Biochemist: A phenylalanine near two glutamates marks this site on our target, Protein SprT from Pseudomonas fluorescens.

The target is: MPEQLNTRVEDCFQLAESFFKRPFKRPVVSLKLRGQKAGVAHLHENLLRFNPQLYRENTEDFLKQTVAHEVAHLIAHQLFGERIQPHGEEWQLIMRGVYELPPNRCHTYDVKRRSVTRYIYRCPCAESDFPFSAQRHKLVAQGRRYLCRRCRQTLVYSGETRVE

The starting minibinder is: MRKLSEEEKELFLRFFEEVGKEYPGFALVARVLRDSKNFDSVVSRFMKNKEFRELFEEFLRELRQ

The predicted pose of the binder on its target:
Amino acid sequence: MPEQLNTRVEDCFQLAESFFKRPFKRPVVSLKLRGQKAGVAHLHENLLRFNPQLYRENTEDFLKQTVAHEVAHLIAHQLFGERIQPHGEEWQLIMRGVYELPPNRCHTYDVKRRSVTRYIYRCPCAESDFPFSAQRHKLVAQGRRYLCRRCRQTLVYSGETRVE
Amino acid sequence: MRKLSEEEKELFLRFFEEVGKEYPGFALVARVLRDSKNFDSVVSRFMKNKEFRELFEEFLRELRQ
């Protein structure tokens, strides 16, 4: 766990405690998040999930903005309960008032599309490629055979890969 | 927590506004509460905090003077 991430989460909580003059319960912090979202706040579980790839790729801005964005959800929930809108006025006022940040509803980084490697298979009759996943390619290496539906011959690895 | 009367709600709004001159977090709460459907719930959560209760009791004492 990067110490800067935990430190920023704690800093955001201490800022809220100073601002509202009351304690707030600290969350569990997890790096188990993938895909396009930078973070997710789980209000009932008091849990923050952060995307480690997006953190590594955008470290300074992630610490400044993404962490405050997700902590603000927990703060708003602990202050006002479940009947508020997630990016509603309550959350927006916390972002502006406590963290002095713009309350951007959707904070996503330009996601470098996670590359998917395809392994190109062919048969004697095929005019097009048969792209296999890495898992299917591994199964072929373990002895699995896949047949062309047209000619019924075994598809054979071409040696070519394609990153999509 | 029991439902607050309209008089009691106005008292809490006054508290958040007046004490919010010194404590900006309370001013923010006052702004949210003016149109809030969650008034009773929000106040209940604040009343569970000792520091808040002490400030509120001090406000009540000053108001009666």

Structural biologist: That is target F80, near E89 and E90. All structures and outcomes here are computed predictions, not measurements.

Biochemist: Each mutant puts swaps into the incumbent, the best binder so far. What about R45K with E51V?

Structural biologist: Binder R45 grazes target residues 77 to 81, and E51 grazes target K21. The pair is predicted to be deleterious. No reliable pose emerges, and such faint contacts don't explain why.

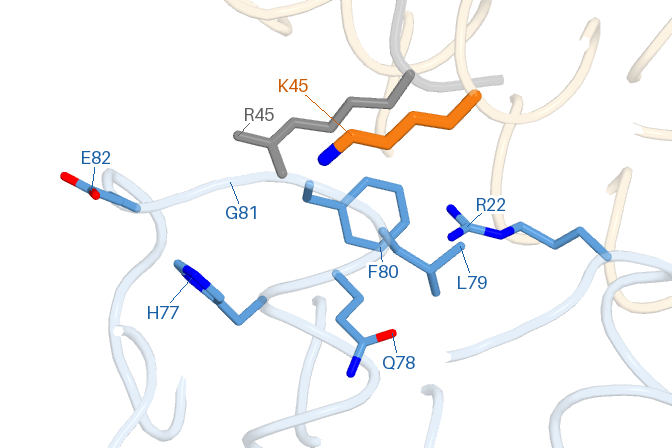
R45K near target L79 and F80, with the old side chain gray, the new orange and target residues blue. These views use one predicted model apiece and draw its polar contacts as dashes; the text goes by what most predictions agree on, which may be fewer bonds.

Biochemist: Y23Q with L28F?

Structural biologist: Loop residue Y23 rests against target K21; L28, in helix 2, meets target F20, F80 and L93. This is a far poorer predicted binder, with no trustworthy placement. Phenylalanine may crowd the patch, though either swap could be responsible.

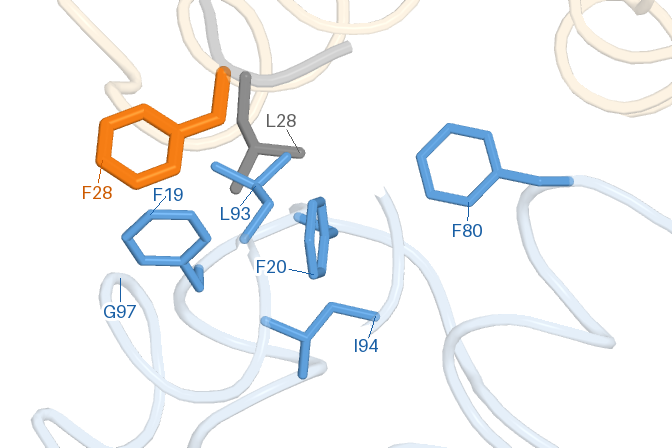
L28F among target F20, F80 and L93.

Biochemist: V29I with F46L?

Structural biologist: V29 touches target F20 and F80; F46, in helix 3, touches target R22 and L79. The pair is expected to enhance affinity greatly, giving a new incumbent. I29 keeps both partners, L46 keeps L79, and binder R45 settles against target F80. The reshaped hydrophobic face probably fits more snugly.

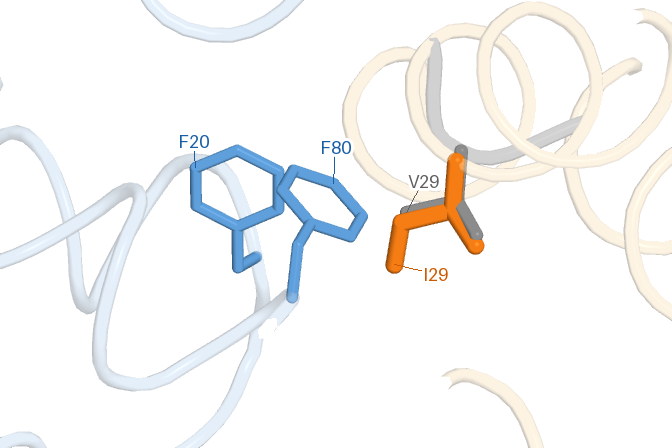
V29I beside target F20 and F80.

Biochemist: V32L with V42K?

Structural biologist: Both valines contact target F80, and V32 also meets target E90. This mutant is predicted to be beneficial and becomes the incumbent. L32 reaches target F80, E89 and L93, while K42 retains F80 and forms salt bridges with both glutamates. Lysine plausibly suits this boundary, offering carbons to the ring and charge to the acids.

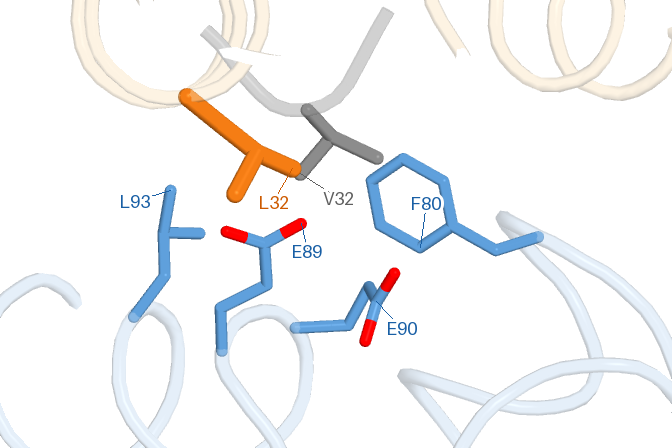
V32L among target F80, E89, E90 and L93.

Biochemist: Y23S with F26D?

Structural biologist: Y23 now hydrogen-bonds to target K21, and F26 leans on target F20. The swaps are expected to reduce affinity sharply. S23 touches K21 without the bond, and D26 only skims F20. A carboxylate is probably a poor partner for that ring.

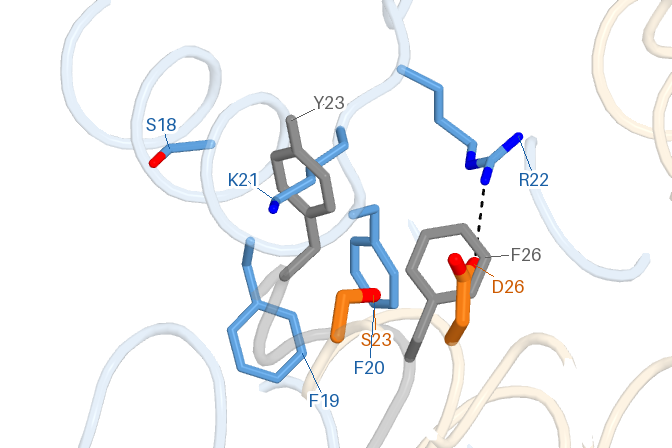
Y23S and F26D near target F20 and K21.

Biochemist: G25H with L32M?

Structural biologist: G25 shares a backbone hydrogen bond with target F19; L32 meets target F80, E89 and L93. The mutant is predicted to be strongly deleterious and cannot be placed reliably. A side chain at 25 might obstruct the close backbone approach.

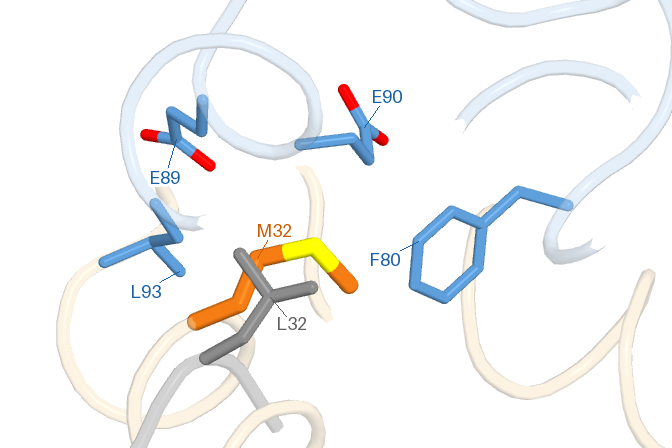
L32M beside target F80, E89 and L93.

Biochemist: Y23H with E51W?

Structural biologist: Y23 bonds to target K21, while E51, in helix 4, now lies against target R22 and P23. This is a much poorer predicted binder. Its pose is uncertain, but tryptophan may be too bulky there, and it removes an acid near positive charges.

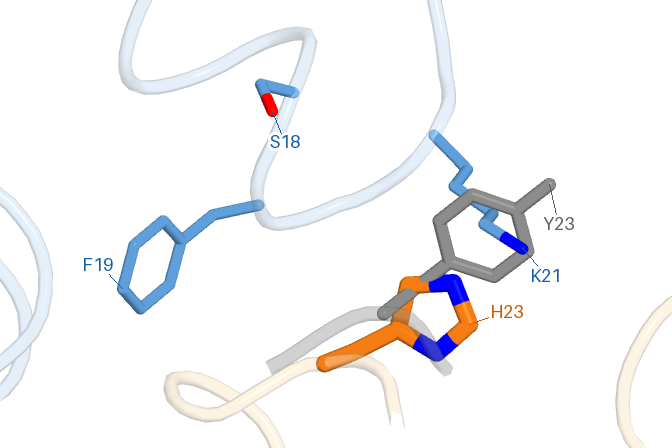
Y23H near target F19 and K21.

Biochemist: I29E with E51Q?

Structural biologist: I29 contacts target F20, and E51 target R22 and P23. The pair is expected to reduce affinity greatly. No dependable pose results; burying a charge against phenylalanine is a likely cost.

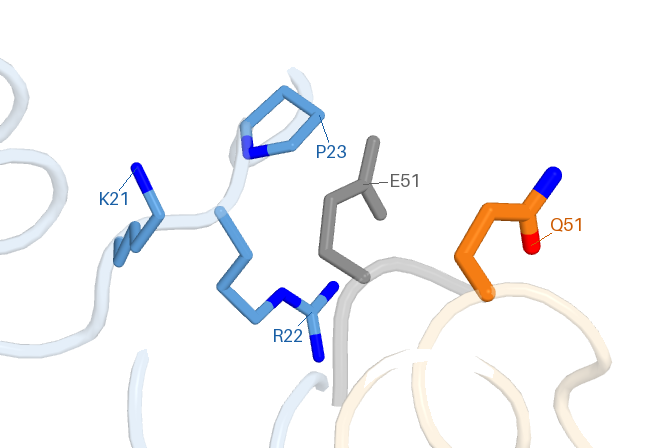
E51Q, overlaid on the incumbent's pose, near target K21, R22 and P23.

Biochemist: L32H with R45F?

Structural biologist: Both old residues touch target F80, with L32 also meeting target E89 and L93. The pair is predicted to be neutral, so the incumbent stays. H32 hydrogen-bonds to target E90 and F45 covers target L79 to G81, but binder K42 loses its bridge to target E89. Gains and losses may cancel.

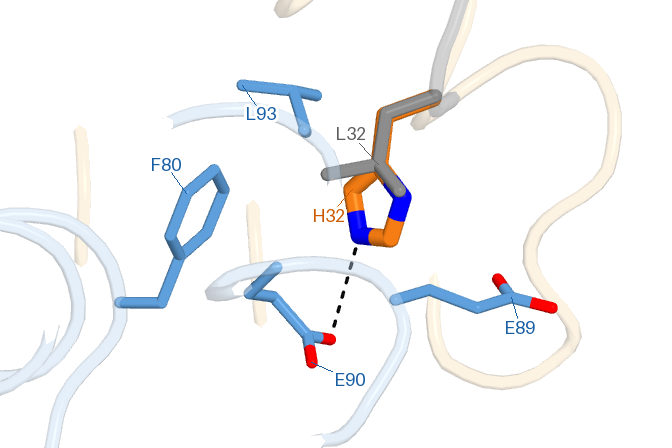
L32H among target F80, E90 and L93.

Biochemist: E51K with F52L?

Structural biologist: E51 adjoins target R22 and P23, and F52 target F20 and R22. These swaps are predicted to be highly deleterious. K51 merely brushes the target, and L52 makes no lasting contact. Charge repulsion and lost aromatic packing could both contribute.

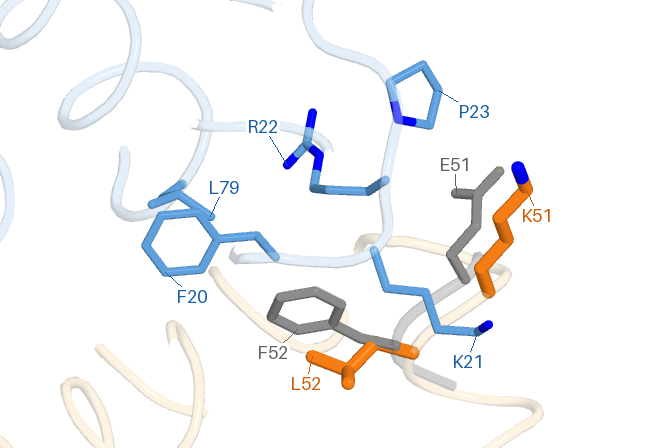
E51K and F52L near target F20, R22 and P23.

Biochemist: L28G with E51D?

Structural biologist: L28 now nestles against target F19, L93 and G97; E51 meets target R22 and P23. This is a poorer predicted binder. Both replacements make only glancing contacts, suggesting that reach matters even when charge is preserved.

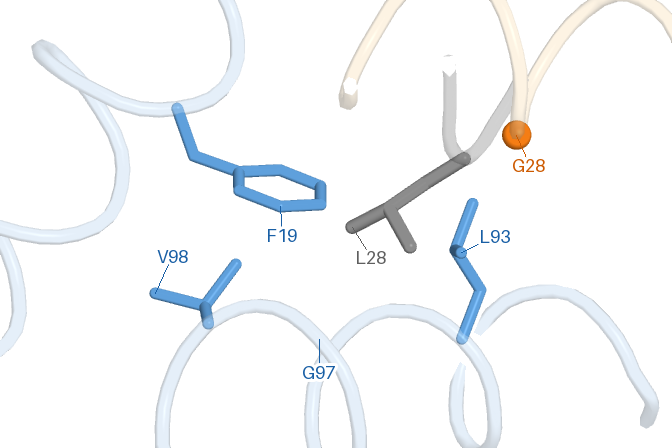
L28G beside target F19, L93 and G97.

Biochemist: Y23E with R45I?

Structural biologist: Y23 bonds to target K21, and R45 rests on target F80. The mutant is predicted to be neutral and isn't kept. E23 touches K21 without the hydrogen bond, I45 spans target L79 to G81, and binder R31 replaces K42 in bridging to target E89. These contacts may offset the losses.

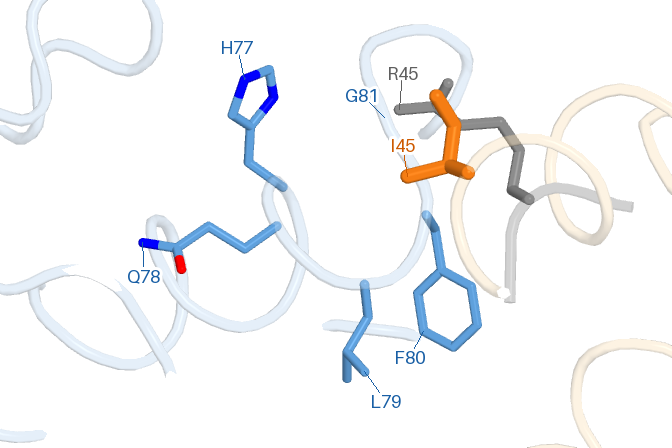
R45I near target L79, F80 and G81.

Biochemist: Y23L with R45Y?

Structural biologist: The old partners are again target K21 and F80. This pair is expected to reduce affinity. L23 keeps K21 contact and Y45 spans target L79 to G81, while binder K42 loses its bridge to target E89. Leucine, unlike glutamate, offers K21 no opposite charge, which may matter.

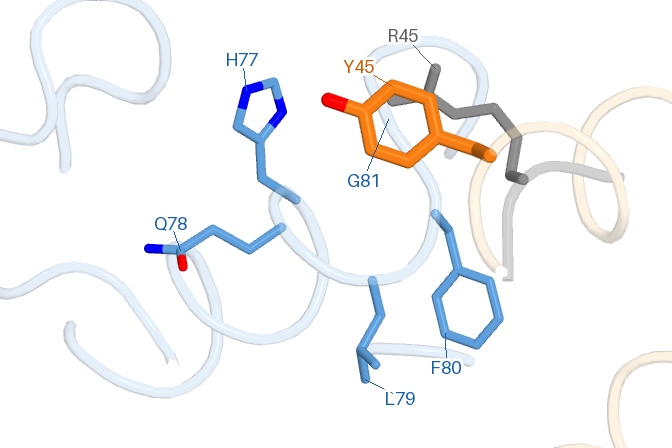
R45Y near target L79, F80 and G81.

Biochemist: L28Y with R45K?

Structural biologist: L28 meets target F19, L93 and G97, and R45 target F80. The result is a poorer predicted binder. Y28 keeps those partners and K45 adds target Q78 and G81, but the hydrogen bond to target K21 and bridge to target E89 disappear. The larger ring may nudge its neighbours aside.

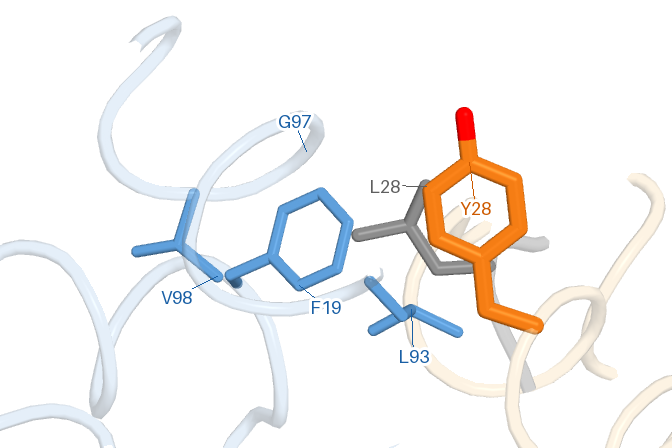
L28Y beside target F19, L93 and G97.

Biochemist: P24M with K42L?

Structural biologist: P24 sits against target F19; K42 touches target F80 and pairs with both glutamates. The swaps are predicted to be severely deleterious, leaving no credible pose. Leucine cannot form salt bridges, and losing proline may loosen the start of helix 2.

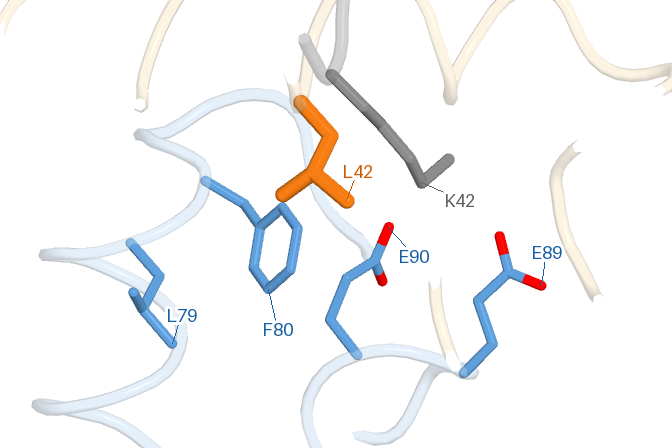
K42L, overlaid on the incumbent's pose, near target F80, E89 and E90.

Biochemist: F26D with E51F?

Structural biologist: F26 contacts target F20, and E51 target R22 and P23. This is a far poorer predicted binder, with uncertain placement. The chemistry looks reversed: an acid faces a ring, and a ring faces a basic loop.

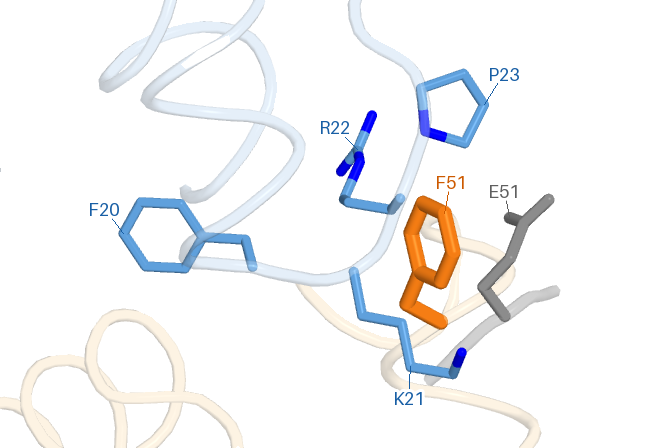
E51F, overlaid on the incumbent's pose, near target K21, R22 and P23.

Biochemist: I29M with L46W?

Structural biologist: I29 touches target F20, and L46 target L79 and F80. The pair is expected to reduce affinity. M29 adds F80, while W46 leaves L79 and hydrogen-bonds to target E90, which loses its bridge to binder K42. The pose shifts, perhaps to accommodate tryptophan.

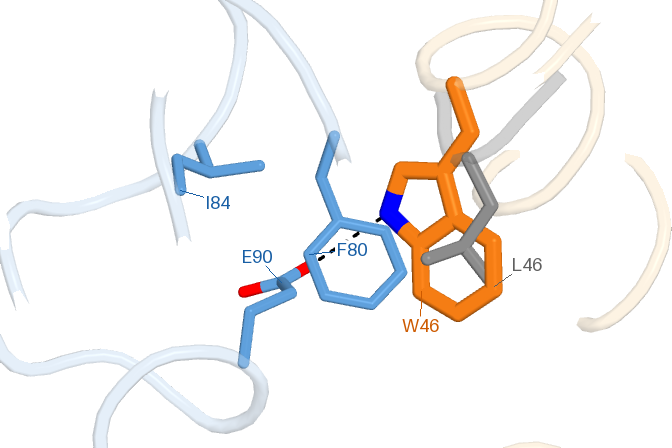
L46W near target F80, I84 and E90, with the incumbent overlaid on the new pose.

Biochemist: Y23L with L28P?

Structural biologist: Y23 bonds to target K21; L28 meets target F19, L93 and G97. The mutant is predicted to be strongly deleterious. No reliable pose appears, possibly because proline distorts helix 2.

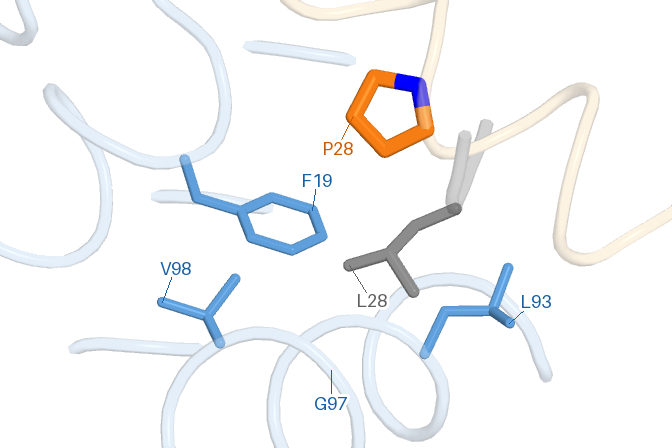
L28P beside target F19, L93 and G97.

Biochemist: Which design comes out best?

Structural biologist: The incumbent carrying V29I, V32L, V42K and F46L, a far better predicted binder than the start, with a confidently modelled interface.

Its sequence is: MRKLSEEEKELFLRFFEEVGKEYPGFALIARLLRDSKNFDSKVSRLMKNKEFRELFEEFLRELRQ

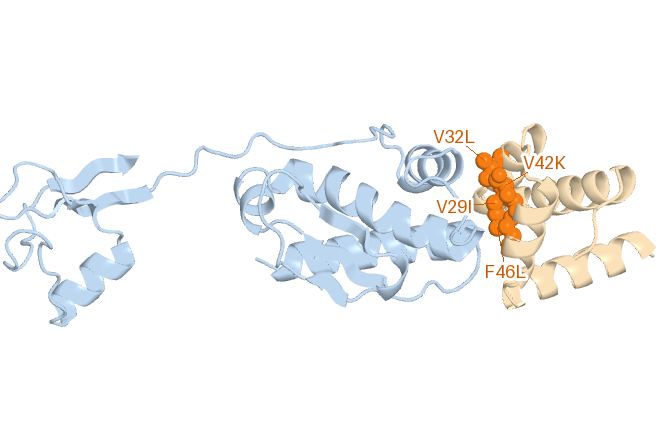
The final complex, with the target pale blue, the binder pale orange and side chains differing from the start as orange spheres.

Biochemist: So what does this target want?

Structural biologist: The predictions favor medium-sized aliphatic side chains at binder 28, 29, 32 and 46 over target F19, F20, L79, F80 and L93, with binder F26 and F52 against target F20. Around that patch, they favor binder K42 between target F80 and the glutamates, binder E51 by target R22, and binder Y23 by target K21. Binder P24 and G25 sit close against target F19.

Because swaps come in pairs, individual preferences remain inferences. Binder positions 23, 32 and 45 tolerate some alternatives in particular combinations. The predictions argue against acids at 26 or 29, glycine, proline or aromatic rings at 28, large rings at 46, and giving up the lysine at 42 or the glutamate at 51.